The target was glycerol dehydratase from Bacillota, possibly a single domain of it.

Target sequence: MIIKKPSIFIYTNEPDSAALKETCAGIEEEGLFFELKEMEKSALDELAWHAANDSMLGSGIGIRGNHIALQMRGLDKGYNIQSYQNPTKEQCRKLGANSARAIKKLAFKE

Starting nanobody, numbered sequentially along the chain: DVQLQASGGGSVQAGGSLRLSCVASQNISSFRWMGWYRQVPGSQRERVALIVNDGAIYAGSVEGRFTISRDNAKNSIYLQMNNLKPEDSAVYYCRAYSDGNYWGQGTQVTVSS

In silico complex, binder last:
């Protein structure tokens, strides 16, 4: 039997490579697993919402080009916890960490 | 069955303060997150503030003026609203998520110039 580890989902469409790298690093710093999936053309809000709702953890991230958004299961599509257009590396790193901190019940990084 | 009861709305002059309260019928530590939303007639509800664990996230229009907080012992969250502006006038709703979405009744906030 294969036991699938609960993971934060990152759904992407042509993501900026630096944004993706920093986001993944943020999750790893917080000690949780993530799964990446390149999606067909979709709006940022669709990517984030589906990532959160497909994740067993209920935490998901959408990245489309240079736009990034953090979502949690139960929030309406488009009502993202955090979102940035043209984010800095630091913003991507913190958003990634916050996707994990939401699950760990820890305060968010600013 | 989860009940959320929002209160603390009222009328104030611009620059004034109000504190909203939302009391839950169950232990709020069991919710994945809670928050405050607001709605003016003819518009969709907009997010004002969310609290996830001890982390708070604010709409840009209220950042620095509003503070969301949580008191697990009282099964409550609060929204401290300082330096209120006429555009903050709305019906304010609390929301919680766990195994489903739960909304409180609205509380009216009116800010006059």
């Amino acid at each position: 039997m294969i036991i699938k580890k609960p993971s934060i989902f990152i759904y992407t469409n042509e993501p900026d490579s630096a944004a993706l790298k920093e986001t993944c690093a943020g999750i790893e710093e917080e000690g949780l697993f993530f799964e990446l999936k390149e999606m067909e053309k979709s709006a940022l809000d669709e990517l984030a919402w589906h990532a959160a709702n497909d994740s067993m953890l209920g935490s998901g991230i959408g990245i489309r080009g240079n736009h990034i958004a953090l979502q949690m299961r139960g929030l309406d599509k488009g009502y993202n916890i955090q979102s940035y257009q043209n984010p800095t590396k630091e913003q991507c790193r913190k958003l990634g960490a916050n996707s994990a901190r939401a699950i760990k019940k820890l305060a968010f990084k600013e | 069955d989860v009940q959320l009861q929002a209160s603390g709305g009222g009328s104030v002059q611009a620059g004034g303060s109000l504190r909203l309260s939302c009391v839950a019928s169950q232990n709020i530590s069991s919710f994945r997150w809670m928050g405050w939303y607001r709605q003016v007639p003819g518009s969709q509800r907009e997010r004002v503030a969310l609290i996830v664990n001890d982390g708070a996230i604010y709409a840009g229009s209220v950042e620095g003026r509003f503070t969301i907080s949580r008191d697990n012992a009282k099964n409550s969250i609060y929204l401290q609203m300082n330096n209120l502006k006429p555009e903050d006038s709305a019906v304010y709703y609390c929301r919680a998520y766990s195994d489903g979405n739960y909304w409180g009744q609205g509380t009216q906030v009116t800010v006059s110039s």

All structures and effects described here were computed, and none was measured by experiment.

Trial 1 made the swaps N53K and Y97V, and the predicted complex seemed more loosely bound than the starting design. The binder's Asn53, in CDR2, had hydrogen-bonded to the backbone of target Arg101 and rested against Lys105 and Leu106. Its Tyr97, in CDR3, had covered target Arg73 and Gly74. The variant could not be placed reliably, so neither swap could be singled out.

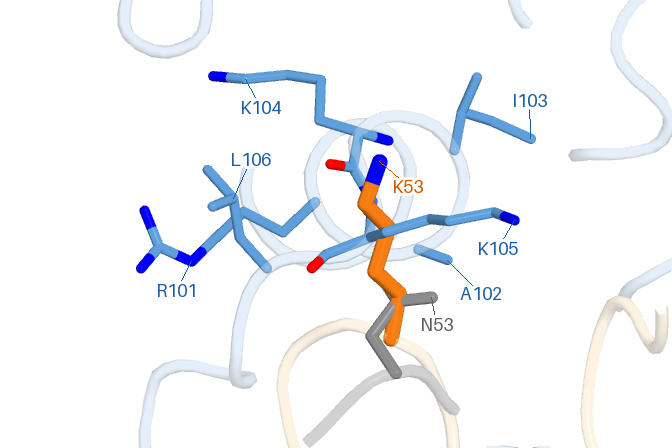
N53K laid onto the earlier pose near target Arg101, Lys105 and Leu106, with the old side chain gray, the new one orange and target residues blue. In every panel, a dashed line is a polar contact in that particular model; the text follows the consensus of the predictions, so the two can differ.

Trial 2 evaluated R95K with Y97I, and the result was a looser predicted binder than the current lead, still the starting design. The binder's Arg95, in CDR3, had donated a hydrogen bond to the backbone of target Gly74. Lysine kept the charge but lacked arginine's broad donor group, while isoleucine lacked tyrosine's flat ring. Either might have mattered, but no dependable pose emerged.

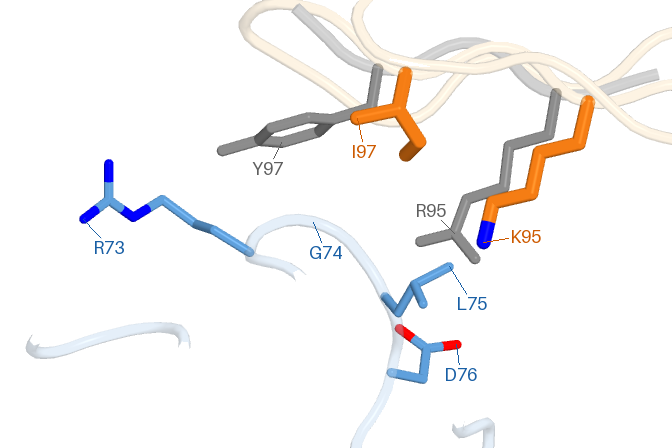
R95K and Y97I near target Arg73, Gly74, Leu75 and Asp76.

For trial 3, R32L with G55S, the computed binding call was greatly improved. In CDR1, Arg32 had hydrogen-bonded to the backbone of target Leu57, whereas Leu32 settled against target Met72, a natural hydrophobic partner. In CDR2, Gly55 had only grazed target Phe108, while Ser55 lay against it and hydrogen-bonded to its backbone.

The binder's Trp33 and framework Arg47 also gained hydrogen bonds to the backbones of target Arg73 and Tyr79, respectively, although Asn53 lost its bond to target Arg101. The pair seemed to seat the binder more snugly, and both swaps were carried forward.

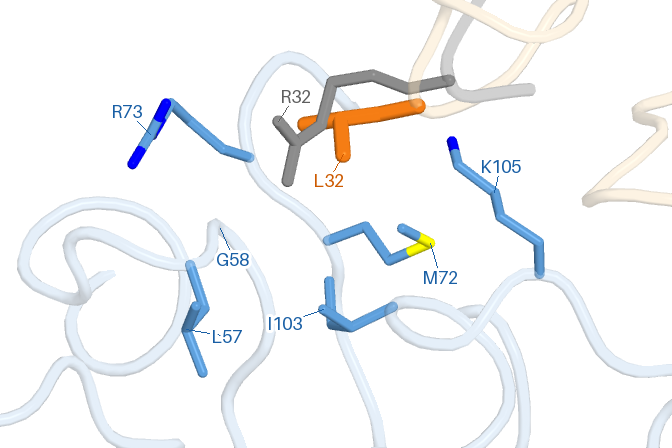
R32L near target Leu57, Gly58 and Met72.

In trial 4, the predicted effect of L32A and V52T on binding, judged against the current lead, was a large reduction. The binder's Leu32 and CDR2 Val52 had both touched target Met72, with Val52 also reaching Ala102 and Phe108. The new pose was uncertain, but shortening one side chain and adding a hydroxyl to the other plausibly weakened this hydrophobic cluster.

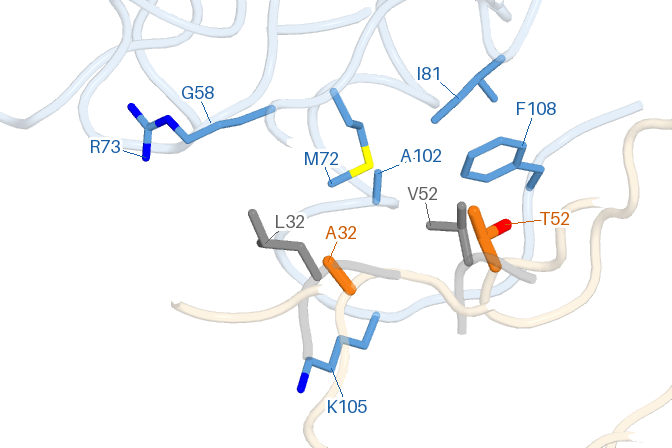
L32A and V52T near target Met72, Ala102 and Phe108.

Trial 5 examined L32I with R95H, and the result was a large loss in modelled binding relative to the current lead. There, the binder's Arg95 both hydrogen-bonded to target Gly74 and formed a salt bridge with Asp76. Histidine, shorter and mostly neutral, was unlikely to do both, and isoleucine's earlier branch may have fitted target Met72 less well. Without a trustworthy pose, these remained guesses.

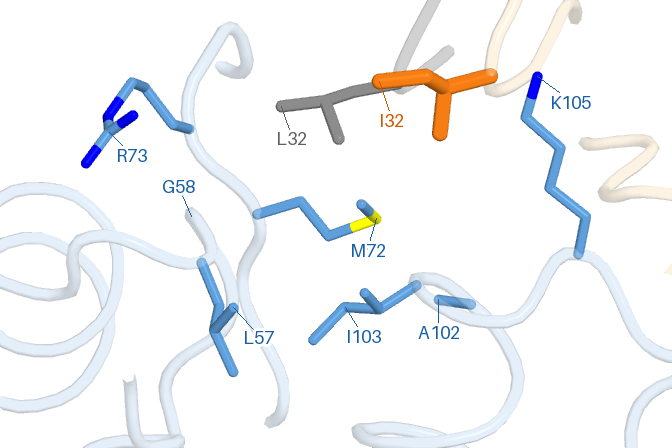
L32I near target Gly58, Met72 and Arg73.

With N53M, S55D and Y97L introduced in trial 6, predicted affinity fell sharply. The current lead's Asn53 hydrogen-bonded to the backbones of target Ala102 and Leu106, which methionine's side chain could not do. Asp55 brought a charge to the position beside target Phe108, and Leu97 removed the ring over target Arg73 and Gly74. No convincing pose was found to separate these effects.

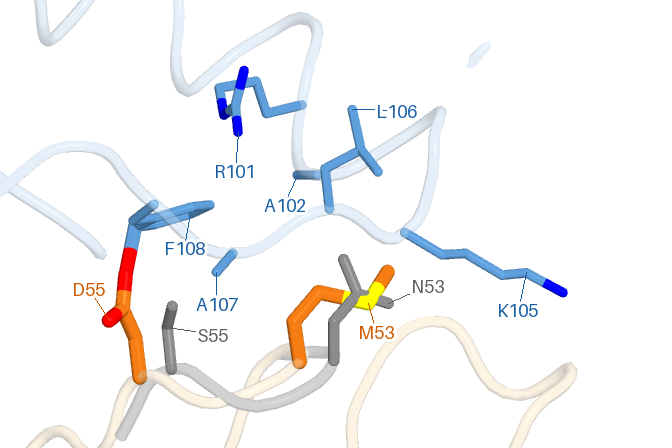
N53M and S55D near target Ala102, Leu106 and Phe108.

With S29T and N53K in trial 7, the modelled complex seemed far more loosely bound. The backbone of the binder's Ser29, in CDR1, had hydrogen-bonded to target Lys105. Thr29 made no lasting contact, and the binder's Phe31 lost its own backbone bond to that lysine. Lys53 still touched Lys105 but gave up asparagine's hydrogen bonds and put like charges together. Both loops appeared to lose their hold around this residue.

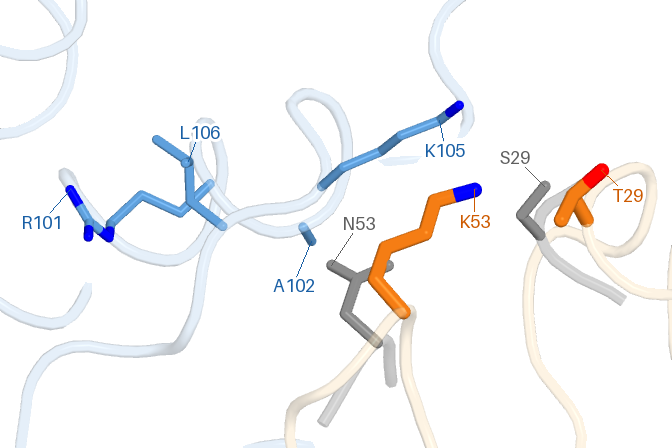
S29T and N53K near target Ala102, Lys105 and Leu106.

Trial 8 evaluated D54S with G100A, which gave a tighter predicted binder than the current lead. Neither the binder's Asp54 in CDR2 nor its Gly100 in CDR3 had held a consistent contact. Ser54 only brushed target Ala107, and Ala100 made no persistent contact, but the binder's Asn101 gained a hydrogen bond to the backbone of target Gly74. The benefit may have been indirect, perhaps through a steadier CDR3. Both swaps were kept.

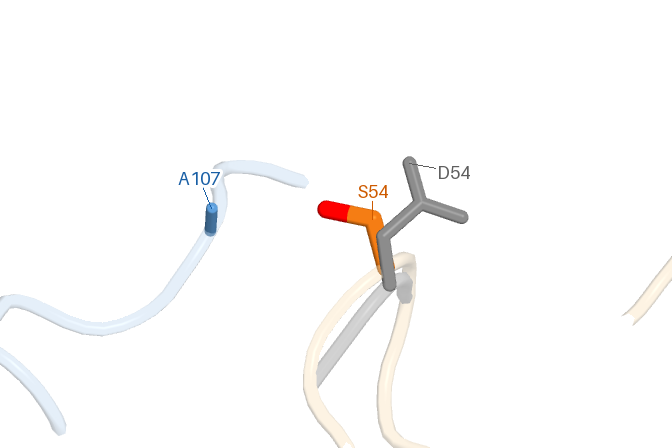
D54S near target Ala107.

For trial 9, S54I with S55Y, the computed binding call was weakened relative to the current lead. Ile54 leaned more fully on target Ala107, and Tyr55 spread over target Ile81, Gln82 and Phe108, but serine's hydrogen bond to Phe108 disappeared. So did the bonds from the binder's Arg47 to target Asn80 and from Asn53 to target Ala102, along with the Arg95 salt bridge. The added bulk apparently cost more in polar contacts than it returned in packing.

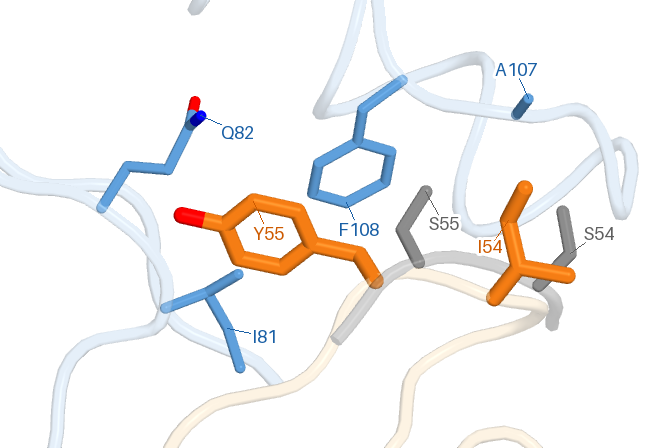
S54I and S55Y near target Ile81, Gln82, Ala107 and Phe108.

In trial 10, the predicted effect of W33G and Y97R on binding was a large reduction. The binder's Trp33, in CDR1, had lain across target Met72, Gly74 and Leu75 and hydrogen-bonded to the backbone of Arg73. Glycine removed that whole side chain, while Arg97 introduced a positive charge where tyrosine had met target Arg73. The binder's placement became unreliable, plausibly because both aromatic residues on this loop of the target were gone.

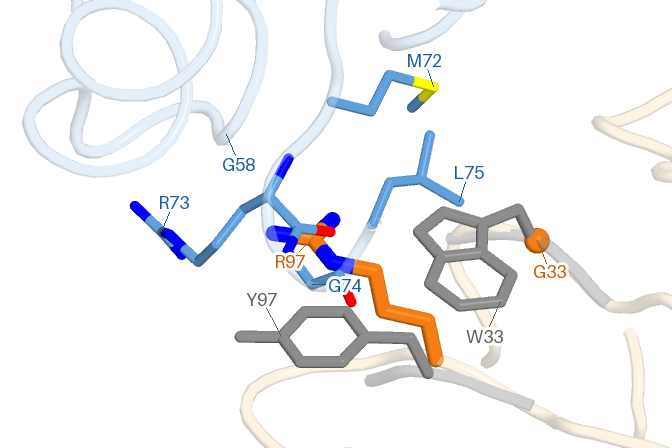
W33G and Y97R laid onto the earlier pose near target Met72, Arg73, Gly74 and Leu75.

Trial 11 examined S29D with N53K, and the result was a large loss in predicted binding. Asp29 formed a salt bridge with target Lys105 in place of serine's backbone hydrogen bond. Lys53 again touched Lys105 but lacked asparagine's bond to target Ala102. The new charge pair was not enough to offset the losses, and suspicion grew around N53K, which had now appeared with different partners in weaker designs.

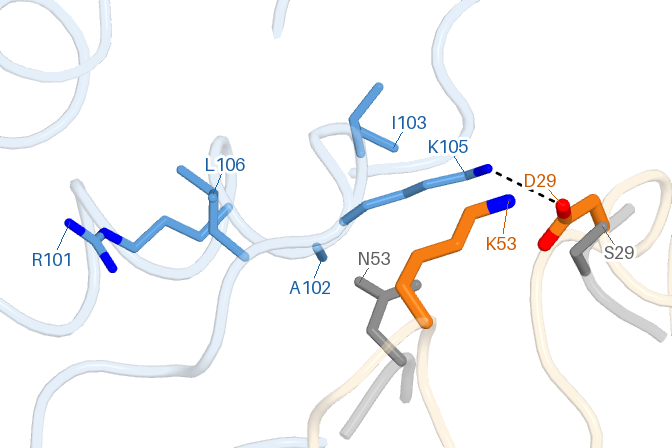
S29D and N53K near target Ala102, Lys105 and Leu106.

With S55Q and Y97L introduced in trial 12, computed affinity fell steeply. Gln55 stayed against target Phe108 without serine's hydrogen bond, and Leu97 reached target Arg73 but no longer Gly74. The binder's Arg47 also lost its bonds to the backbones of target Tyr79 and Asn80, and Arg95 lost its salt bridge with target Asp76. Tyrosine's ring probably covered the exposed backbone at Gly74 better than leucine could, though the swap was never tested alone.

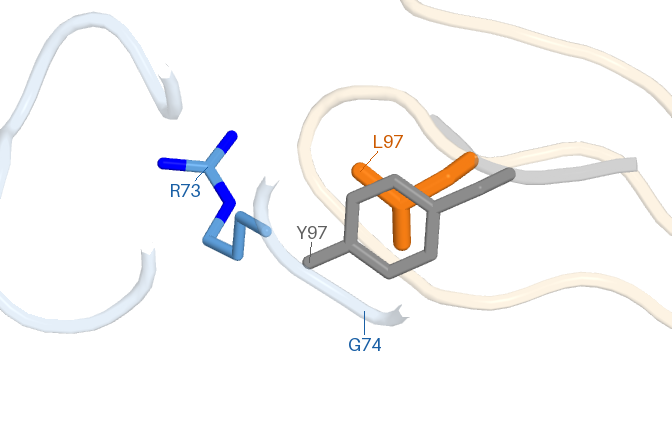
Y97L near target Arg73 and Gly74.

With W33N and S55L in trial 13, the predicted complex seemed much more loosely bound. Asn33 kept tryptophan's contacts with target Met72, Arg73 and Leu75, hydrogen bond included, but missed Gly74. Leu55 touched target Ile81 and Phe108 without serine's hydrogen bond.

The binder's Asn53 picked up contacts with target Arg101 and Phe108, yet Leu32 left target Met72 and Arg47 lost its bonds to target Tyr79 and Asn80. This suggested a shifted binder, and that a hydrogen bond alone might not replace tryptophan's broad surface.

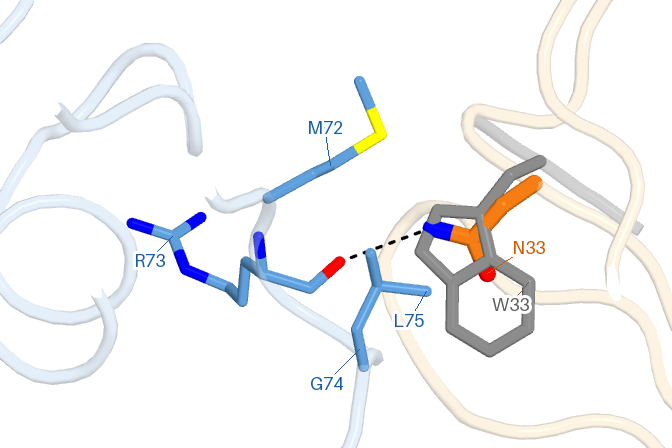
W33N near target Met72, Arg73, Gly74 and Leu75.

Trial 14 evaluated L32F with I57Y, which gave a looser predicted binder than the current lead. Phe32 met target Met72 as leucine had. The binder's Ile57, in CDR2, had rested on target Ile81, and Tyr57 extended that contact to Gln82 and Phe108 while hydrogen-bonding to Gln82. The interface looked richer, so the contacts did not explain the decline.

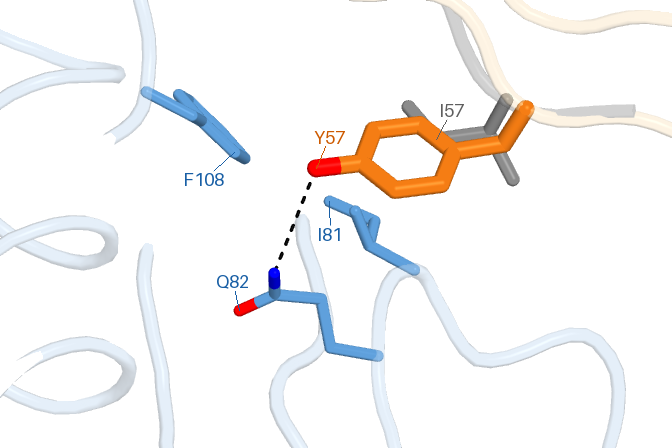
I57Y near target Ile81, Gln82 and Phe108.

For trial 15, combining S29F, S30D and S98L, the computed binding call was improved over the current lead. Phe29 kept the backbone hydrogen bond to target Lys105 and added packing against it, as suits a ring beside lysine's long carbon chain. Its CDR1 neighbor Asp30 lightly touched Lys105, where Ser30 had made no stable contact, and may have added some attraction. Position 98 in CDR3 had no regular target contact before or after. All three swaps were carried forward, with their individual shares unknown.

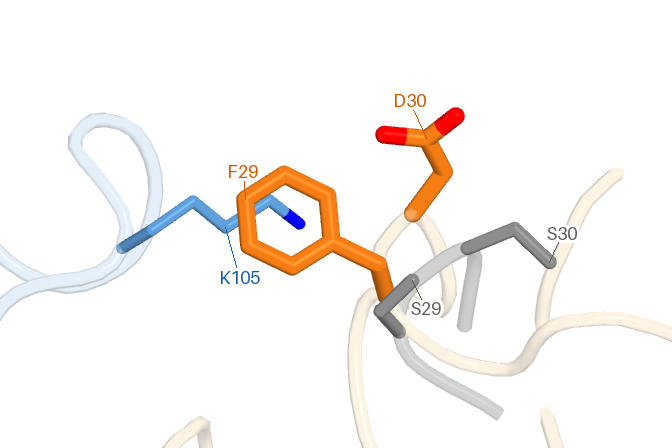
S29F and S30D near target Lys105.

In trial 16, the predicted effect of F31D and N53E on binding was a large reduction. Asp31 preserved the backbone hydrogen bond that Phe31 had made to target Lys105, but the binder's Phe29 no longer lay against that lysine. Glu53 touched Lys105 while losing the bonds to the backbones of target Ala102 and Leu106. Glutamate cannot donate hydrogen bonds as asparagine does, which probably mattered more than its complementary charge.

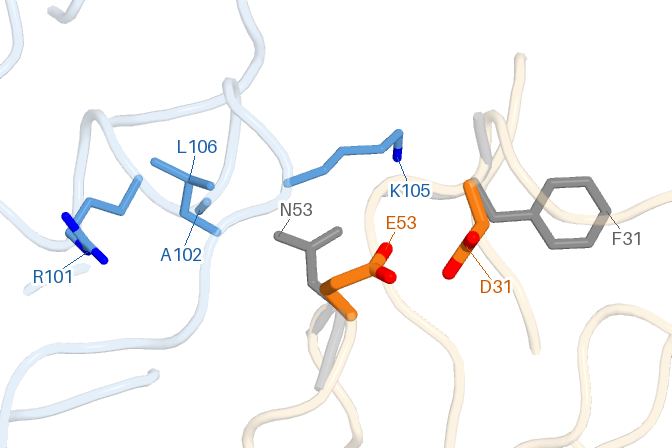
F31D and N53E near target Ala102, Lys105 and Leu106.

Trial 17 examined D30K with L32F, and the result was approximate parity with the current lead in predicted binding. Lys30 skimmed target Lys105 much as aspartate had, and Phe32 kept the contact with target Met72 while adding Gly58. Unless the swaps offset each other, charge at position 30 mattered little and phenylalanine was tolerated at 32, which pointed toward I57Y as the liability in trial 14. Neither swap was kept.

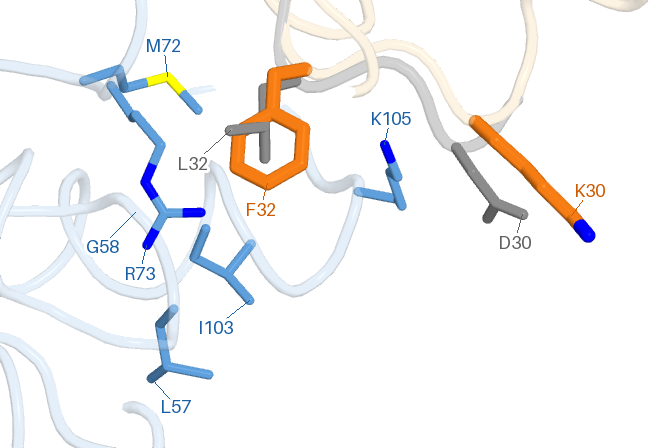
D30K and L32F near target Gly58, Met72 and Lys105.

The best design overall came from trial 15 and carried S29F, S30D, R32L, D54S, G55S, S98L and G100A. It was predicted to bind far better than the starting nanobody, and its interface was modelled with confidence.

Final sequence: DVQLQASGGGSVQAGGSLRLSCVASQNIFDFLWMGWYRQVPGSQRERVALIVNSSAIYAGSVEGRFTISRDNAKNSIYLQMNNLKPEDSAVYYCRAYLDANYWGQGTQVTVSS

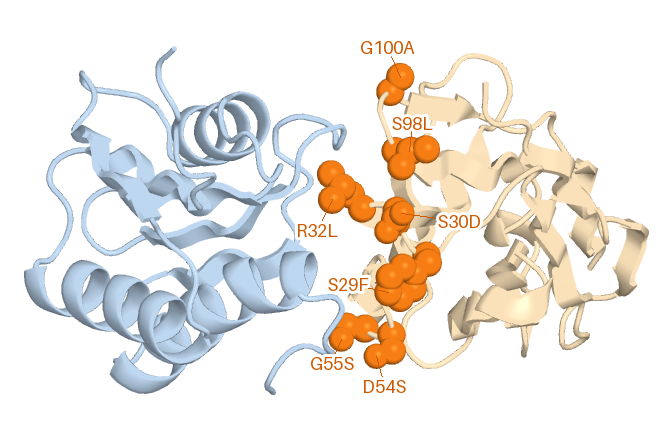
The whole final complex, with the target pale blue, the binder pale orange and the side chains that differ from the start shown as orange spheres.

Although the swaps always came in groups, the predictions favored a hydrophobic center ringed by hydrogen bonds to the target's backbone. That center used the binder's Leu32 (or possibly phenylalanine), Trp33 and Val52 around target Met72, with Leu50 on target Leu75 and Ile57 on target Ile81. The target's loop from Arg73 to Asp76 was best served by the binder's aromatic Tyr97, the long, charged Arg95 and the polar Asn101, while framework Arg47 held the backbone of target Tyr79 and Asn80.

Near the target's C-terminus, the predictions favored compact hydrogen-bonding side chains: Asn53 for target Ala102 and Leu106, and Ser55 for target Phe108. Target Lys105 was held by backbone bonds from binder positions 29 and 31, with an aromatic ring at 29 alongside it. They argued against longer or charged residues at 53, anything bulkier than serine at 55, shrinking the hydrophobic center, and replacing Arg95 or Tyr97. Extra bulk or a new salt bridge did not pay in the designs where existing backbone hydrogen bonds were lost.